User: The target is the protein component of ribonuclease P from Thermacetogenium phaeum, and the binder is a nanobody.

Target sequence: MLRKELRLRKNADFKNVYENGRSVAGRYVSIYYIKRGDQKGTRIGIVAGKKVGGAVTRNRVKRVLREILSHYQDLLCEEHDIVVVARKRLLTAEFHKISADVGNILKGCGLLKGM

Starting nanobody: QVQLVESGGGSAQPGGSLRLSCAVSGSNFSAVAAGWFRQAPGKQRELVARIRPGNGNTNYADSVKGRFTISRDNGWNTVYLQSNSLKPEDSAVYYCNVDDYFEEVIDIDDYWGQGTQVTVSS

Backbone model:
């Protein structure tokens, strides 16, 4: 499970990444990211908006993404804020396809150490 | 249902200009953020420019700052990308995108056009 100290929490920090960061659109997620340059660890936020579904569905989607991201949490380059946004298409996708989409974006963006 | 139709792509010489347009229907256009992404062969689809509803604040990829200008016309439900000083590395399929992002609640549900090809000769 994604560690709590690595979670982006403040709404202002989410807005900063969305508005000022880089963005890559995948099939099931969009990933926004910005380098802070503060020599501190990377933080991860997860967004599942109202158009994904009701509260139960949004919480399930967030849980799926936290599980996927937990596999990468020790591999991420430091000093970033990363926001993973669930796309509506995620609702009908198999877990391994969502996981591959996240991994491919993280690799392609240079967000994984040694990659 | 939201529909987006891109136009204005084509071929250009280095240093030339193209104006991309995206007509948006089936949404409350004045209430959405609009933007342009691009994807070259073998590359990821990456943000080029975004313009917010309301105050019209813009965000540009570093590679296009000073050369590209995004604008919107809420009367014609259209977003534009004026692409000046074009370089061969700007060659890509350009996709129009809208999303309903609100400052108080991050609630992104995005819609995409079919894309328009921009080719800058080397």
């Amino acid at each position: 499970m994604l560690r709590k100290e690595l979670r982006l929490r403040k709404n202002a920090d989410f807005k900063n990444v969305y508005e000022n960061g880089r963005s890559v659109a995948g099939r099931y997620v969009s990933i926004y990211y910005i380098k802070r340059g503060d020599q501190k660890g990377t933080r991860i936020g997860i967004v599942a908006g109202k158009k994904v579904g009701g509260a139960v569905t949004r919480n399930r989607v967030k849980r799926v993404l936290r599980e996927i991201l937990s596999h990468y949490q020790d591999l991420l380059c430091e000093e970033h804020d990363i926001v993973v946004v669930a796309r509506k298409r995620l609702l009908t996708a198999e877990f391994h396809k969502i996981s591959a989409d996240v991994g491919n974006i993280l690799k392609g963006c240079g967000l994984l150490k040694g990659m | 249902q939201v529909q987006l139709v891109e136009s204005g792509g084509g071929s250009a010489q280095p240093g030339g200009s193209l104006r991309l347009s995206c007509a948006v229907s089936g949404s409350n256009f004045s209430a959405v953020a609009a933007g342009w992404f691009r994807q070259a062969p073998g590359k990821q689809r990456e943000l080029v420019a975004r313009i917010r509803p309301g105050n019209g604040n813009t965000n540009y990829a570093d590679s296009v700052k000073g050369r590209f200008t995004i604008s919107r016309d809420n009367g014609w439900n259209t977003v534009y990308l004026q692409s000046n000083s074009l370089k061969p590395e700007d060659s890509a399929v350009y996709y129009c995108n809208v999303d309903d992002y609100f400052e108080e609640v991050i609630d992104i549900d995005d819609y995409w056009g079919q894309g328009t090809q921009v080719t800058v000769s080397s």

What is the site like?

Advisor: It spans helices, strands and loops of the target, with exposed hydrophobic and aromatic residues (F14, Y18, Y32, V47, V85) bordered by basic ones (K15, K50, K51, R58). The nanobody meets it with CDR2, CDR3 and part of its framework. Numbering runs sequentially along each chain and follows no antibody scheme. All the structures and changes in binding here are computed, not measured.

User: What does D100F+Y101R do in CDR3?

Advisor: It ranks far lower than the starting design. Binder D100 has no steady target contact, while Y101 rests against the target's Y18. The variant has no reliable pose. Trading an aromatic contact for a positive charge near a basic surface may hurt, but the two changes cannot be separated.

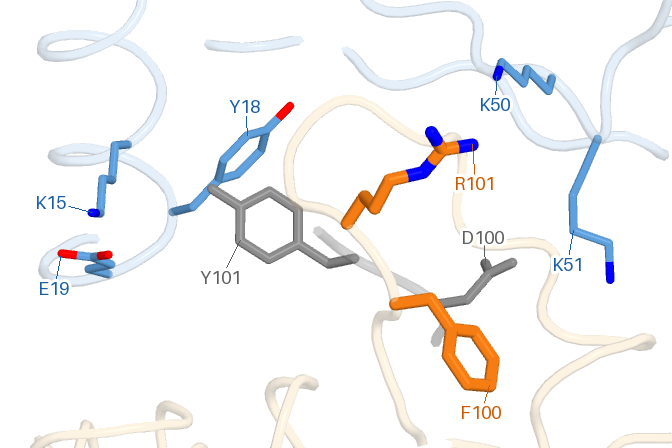
Binder D100F+Y101R near target K15, Y18, E19, K50 and K51, with old side chains gray, new ones orange and target residues blue. Dashes in these pictures mark polar contacts in a single prediction; the text goes by what most predictions agree on, which may be fewer bonds.

User: And R52N+D110V?

Advisor: The predicted effect is negative. In CDR2, R52 lies against the target's E19 and forms a salt bridge with it, while D110 in CDR3 only grazes the target's S30. The variant cannot be placed with confidence, so it is unclear which change costs more.

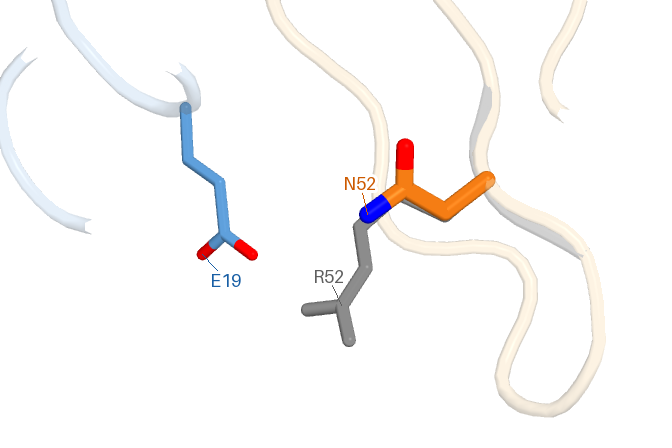
Binder R52N beside target E19, overlaid on the earlier pose.

User: What about E103I+I108W?

Advisor: That design ranks much lower. In CDR3, E103 touches the target's K15, though it also sits near the like-charged E19, and I108 nestles against the target's Y18 and V85. No dependable pose emerges. Tryptophan may be too bulky for that spot, although E103I could contribute too.

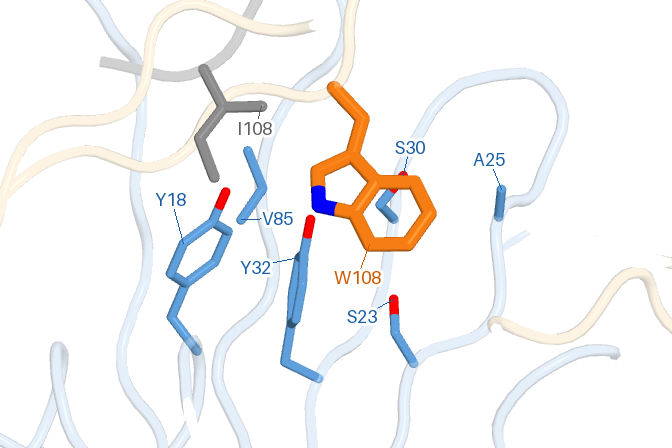
Binder I108W among target Y18, Y32 and V85, overlaid on the earlier pose.

User: How does I106M+D110E fare?

Advisor: It ranks higher and becomes the best design so far. Binder I106 contacts the target's F14 and V47, whereas the flexible M106 lies along N11 and F14. Where D110 only brushes the target's S30, E110 hydrogen-bonds to S30 and Y32 and makes a backbone hydrogen bond with K51. Binder Y111 also gains contact with that lysine. Glutamate's extra reach plausibly helps, but the credit belongs to the pair.

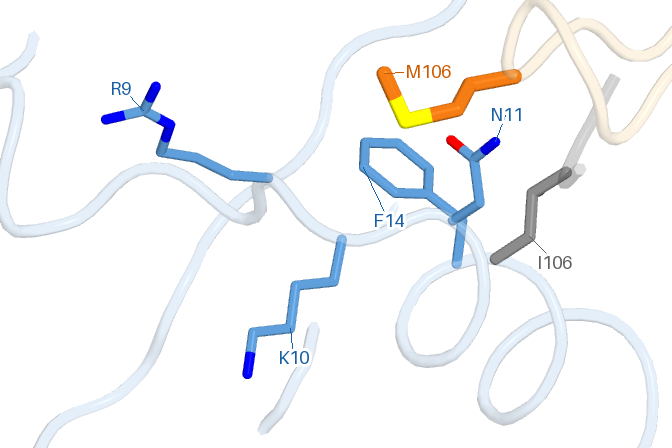
Binder I106M near target N11 and F14, with the old binder overlaid on the new pose.

User: Building on that, what does R50G+D109E do?

Advisor: The predicted effect is strongly negative. Binder R50, in CDR2, hydrogen-bonds to the backbone of the target's Y18. Binder D109 sits against the target's K50 and K51 and hydrogen-bonds to the backbone of both. The variant's pose is uncertain. Glycine removes one side chain and glutamate lengthens the other, so either could disrupt these bonds.

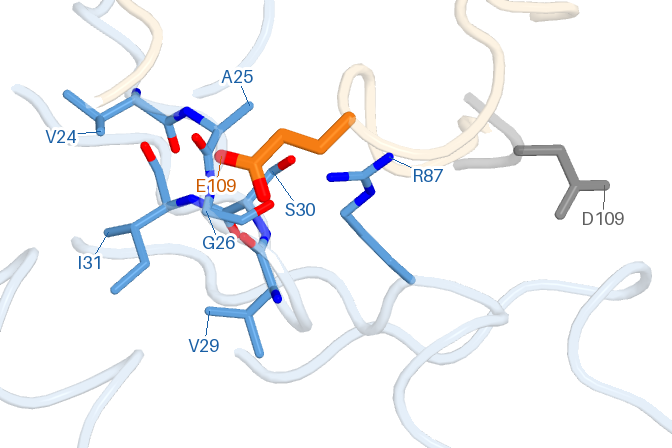
Binder D109E near target A25, S30 and R87, overlaid on the earlier pose.

User: And D109L+Y111W?

Advisor: This ranks far below the best design so far, with no trustworthy pose. Binder D109 and Y111 both contact the target's K51. Leucine cannot accept hydrogen bonds as aspartate does, and tryptophan needs more room than tyrosine, so either might unsettle this region.

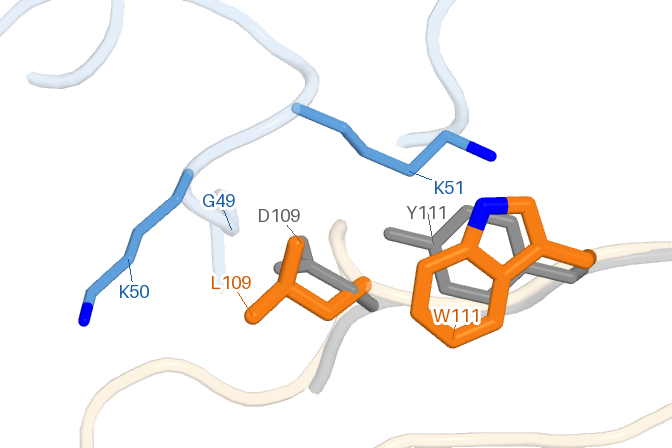
Binder D109L+Y111W near target G49, K50 and K51, overlaid on the earlier pose.

User: What happens with R52M alone?

Advisor: The predicted effect is positive, making this the best design so far. Binder R52 pairs with the target's E19 but also sits close to the positive K15. M52 gives up the salt bridge, keeps contact with E19 and adds contact with Y18. Covering the ring and removing the repulsion seem to outweigh the lost charge pair.

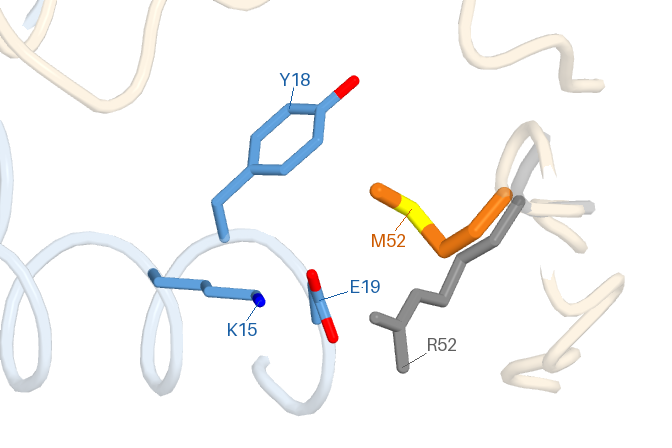
Binder R52M beside target K15, Y18 and E19.

User: What about V32T+D107E?

Advisor: It ranks higher, and both changes carry forward in the best design so far. Binder position 32, in CDR1, has no steady target contact before or after. E107 keeps the contact D107 makes with the target's G49 and reaches far enough for a salt bridge with R58. Binder R50 also gains a hydrogen bond to the target's Y32. Neither change is isolated, so the cause stays open.

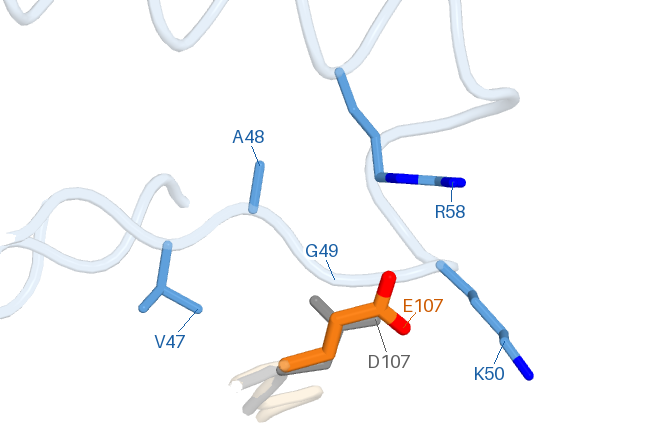
Binder D107E near target G49, K50 and R58.

User: How does A33P+N59F do?

Advisor: It ranks much lower. Binder A33, in CDR1, touches the target's Y18, and P33 touches both Y18 and Y32. In CDR2, N59 rests on the target's N20 and hydrogen-bonds to the backbone of E19 and G21, whereas F59 contacts V24 instead. Losing those bonds is a plausible cause, though proline could also strain its loop.

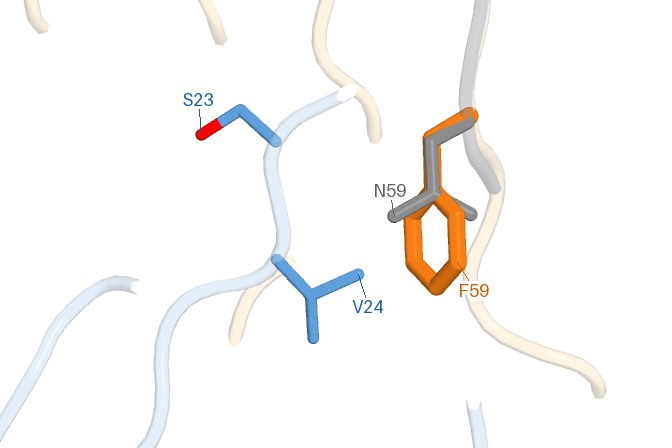
Binder N59F near target S23 and V24, with the old binder overlaid on the new pose.

User: And E107A?

Advisor: The ranking is about the same, and E107 stays. Alanine loses the salt bridge to the target's R58 and only skims V47, A48 and G49, while binder F102 gains contact with the target's K50. The bridge therefore looks dispensable, perhaps because it is exposed to water or because the new contact compensates.

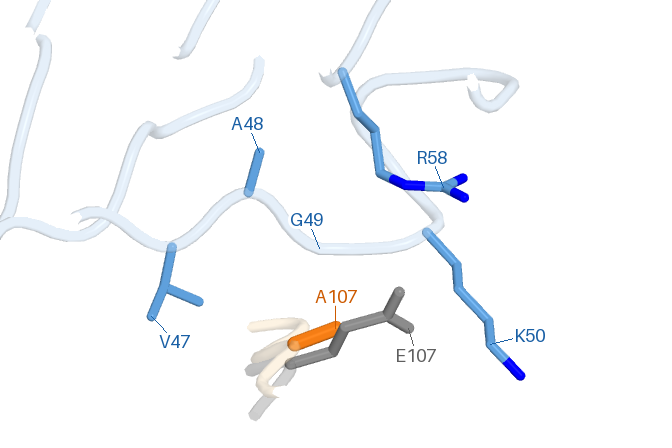
Binder E107A near target V47, A48, G49 and R58.

User: What does E103Q+Y111A do?

Advisor: Its predicted effect is strongly negative. Binder E103 has a salt bridge with the target's K15, and Y111 leans on the target's K51. Neither replacement keeps a steady contact. The pose shifts, and binder M106, E107 and E110 lose contacts with the target's N11, R58 and K51, respectively. One or both original side chains probably help hold CDR3 in place.

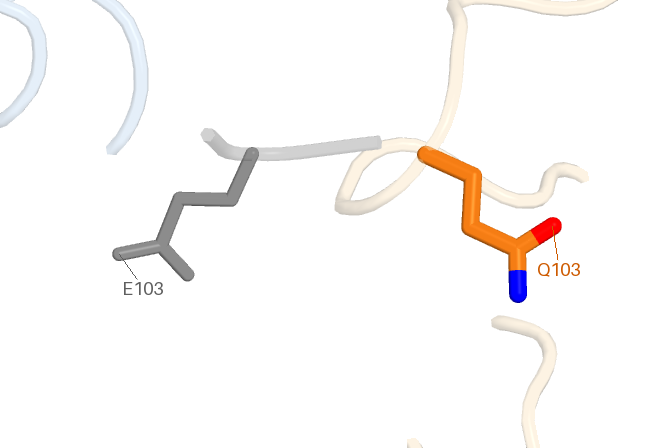
Binder E103Q, with the old binder overlaid on the new pose and no target residue close enough to draw.

User: What about D109H?

Advisor: This design ranks far lower. Binder D109 fits against the target's G49, K50 and K51 with two backbone hydrogen bonds, while histidine keeps only a contact with K51. The nanobody shifts, gaining some CDR2 contacts but losing those from framework F37 and Q44 to the target's S23, V24 and N104. As a lone change, it suggests that a compact carboxylate on this lysine-rich stretch anchors the whole pose.

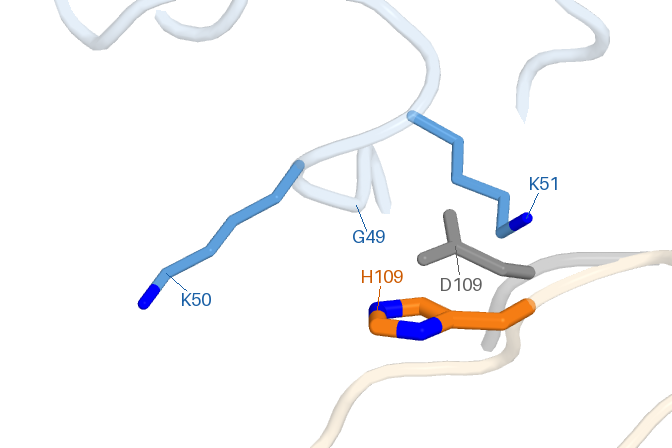
Binder D109H beside target G49, K50 and K51.

User: And D99N+I108Y?

Advisor: The predicted effect is negative. In CDR3, D99 hydrogen-bonds to the target's Y18, whereas N99 hardly reaches the target's Y32. Binder Y108 keeps the contacts I108 has with Y18 and V85 but trades V47 for Y32. Binder V105 gains contacts, yet A33 and M52 come off the target's Y18. The larger ring may rearrange this patch, though D99N could share the cost.

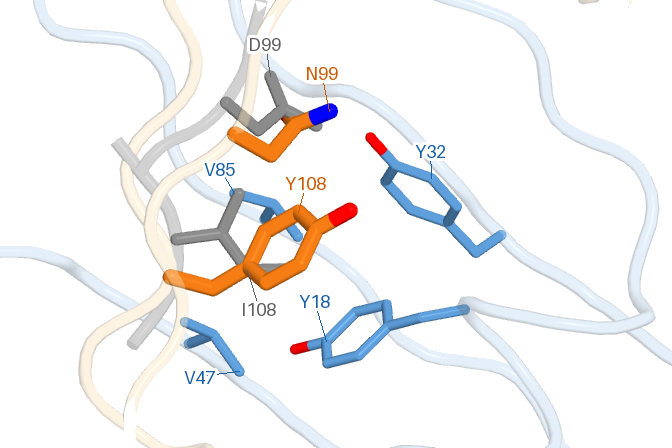
Binder D99N+I108Y among target Y18, Y32, V47 and V85.

User: How does N59S+E110Y fare?

Advisor: It ranks far lower and has no convincing pose. Binder N59 bonds to the target's backbone at E19 and G21, and E110 to the target's S30 and K51. Serine may be too short for the first role, and tyrosine too large for the second.

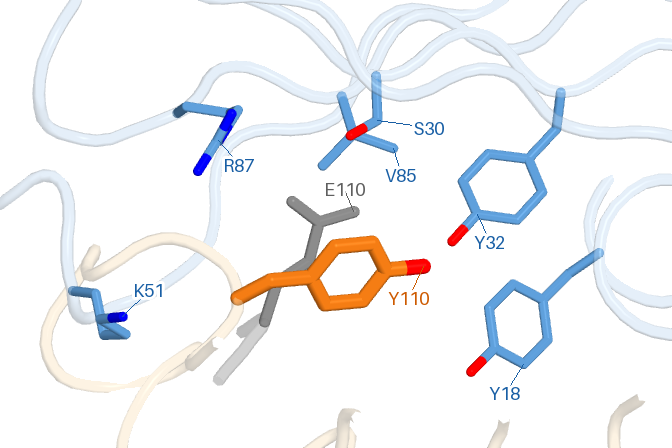
Binder E110Y near target S30, Y32 and K51, overlaid on the earlier pose.

User: What about E107D+D109W?

Advisor: The predicted effect is large and negative. Binder D107 loses the bridge to the target's R58, but keeps G49 and hydrogen-bonds to the backbone of K50. W109 still lies against the target's K50 and K51, without aspartate's hydrogen bonds. Since position 107 tolerates alanine and D109H alone is costly, D109W is the likelier cause.

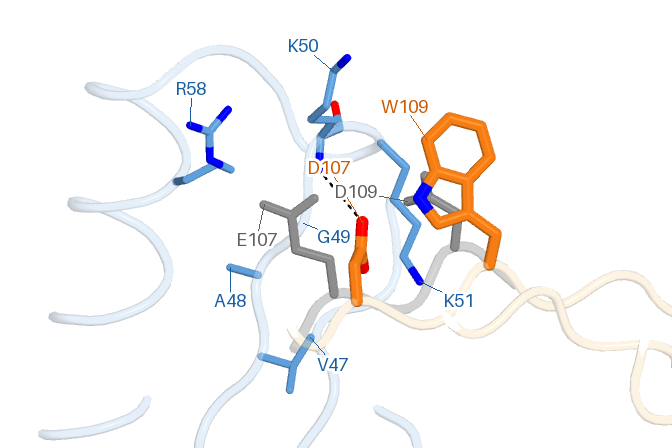
Binder E107D+D109W near target G49, K50, K51 and R58.

User: And D99L?

Advisor: The predicted effect is roughly neutral, so D99 stays. Leucine gives up the hydrogen bond to the target's Y18 and settles against Y32. Binder F102, M106 and I108 gain contacts, while A33, F37 and R50 lose some. The exchanges seem to balance, and that hydrogen bond appears replaceable.

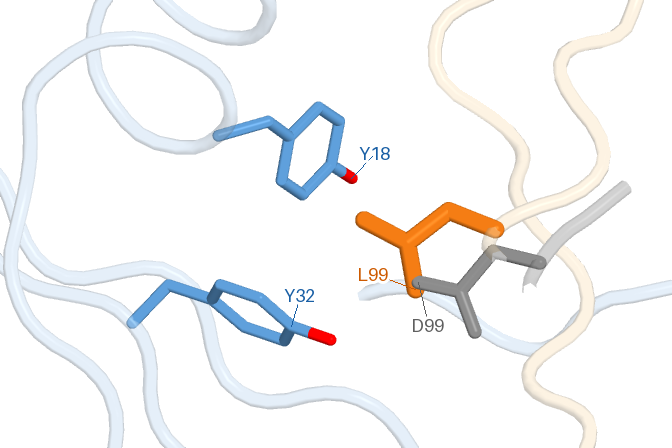
Binder D99L beside target Y18 and Y32.

User: What does R50Y+Y111F do?

Advisor: It ranks much lower, and its placement is uncertain. Binder R50 lies against the target's Y18 and hydrogen-bonds to both its backbone and Y32, an arrangement a rigid tyrosine is unlikely to copy. Y111F removes only a hydroxyl from the ring on the target's K51, so R50Y is the stronger suspect, though it is not isolated.

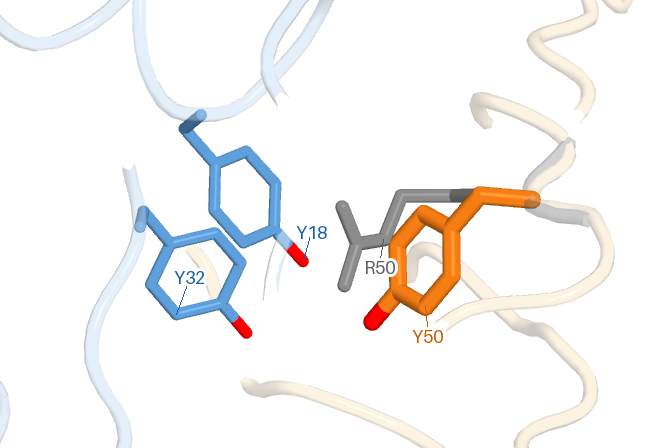
Binder R50Y beside target Y18 and Y32, overlaid on the earlier pose.

User: And R50S+E110D?

Advisor: The predicted effect is again strongly negative, with no reliable pose. Both binder side chains get shorter. Serine probably cannot span the target's Y18 and Y32 as arginine does, and aspartate at 110 only grazes the target's S30 in the starting design. Both losses may count.

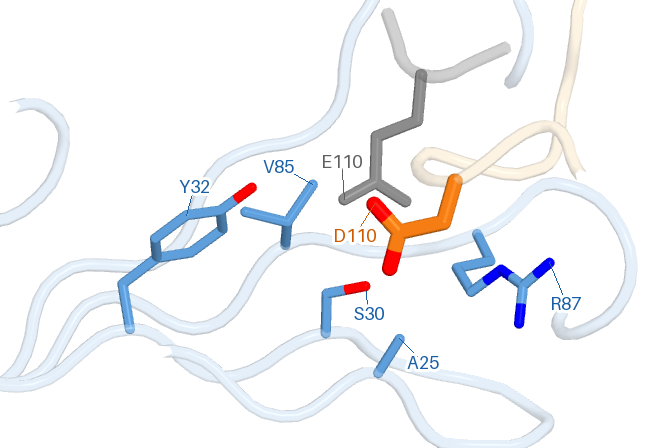
Binder E110D near target S30, Y32 and R87, overlaid on the earlier pose.

User: What about I108E?

Advisor: That ranks far lower. Binder I108 sits among the target's Y18, V47 and V85, and the variant cannot be confidently placed. Burying a charge among these largely nonpolar groups is probably costly, even on a basic target.

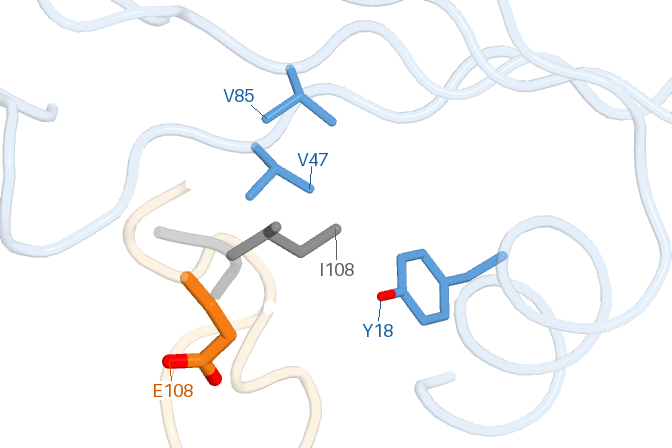
Binder I108E among target Y18, V47 and V85, overlaid on the earlier pose.

User: Which design is best overall?

Advisor: The one carrying V32T+R52M+I106M+D107E+D110E. It ranks far higher than the start, and its interface is predicted with confidence.

Final nanobody: QVQLVESGGGSAQPGGSLRLSCAVSGSNFSATAAGWFRQAPGKQRELVARIMPGNGNTNYADSVKGRFTISRDNGWNTVYLQSNSLKPEDSAVYYCNVDDYFEEVMEIDEYWGQGTQVTVSS

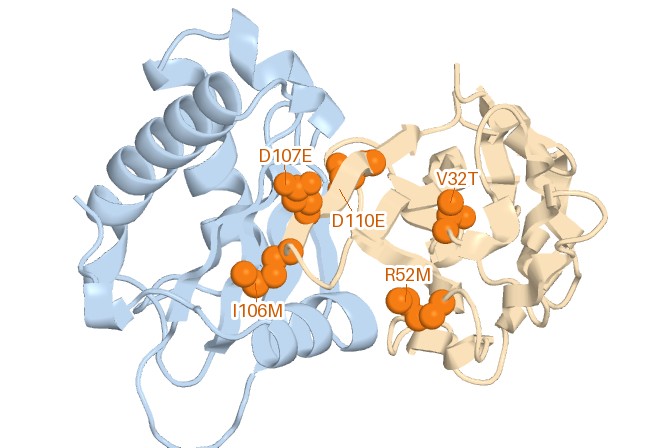
The final complex, with the target pale blue, the binder pale orange and side chains that differ from the start as orange spheres.

User: What does this target want from a binder?

Advisor: The predictions favor covering the target's Y18 and ringing it with well-placed hydrogen bonds. The clearest evidence comes from single changes: binder position 108 suits a medium-sized hydrophobic side chain such as isoleucine, 109 an aspartate against the backbone of the target's K50 and K51, and 52 a neutral methionine over the target's Y18 and E19.

Paired changes give less certain support to binder R50 and N59 for backbone hydrogen bonds, Y101 and Y111 for aromatic contacts, E103 near the target's K15, M106 on its F14 and E110 reaching its S30. Binder framework residues F37, Q44, R45, L47 and W112 hold the target's strand from S23 to A25 and are untested. Binder positions 99 and 107 have some latitude.

The predictions argue against charge or large rings at binder 108, replacing D109, and shortening or stiffening R50. They also caution against judging by salt bridges alone, since the one from binder 52 can go with a gain and the one from 107 with no clear loss.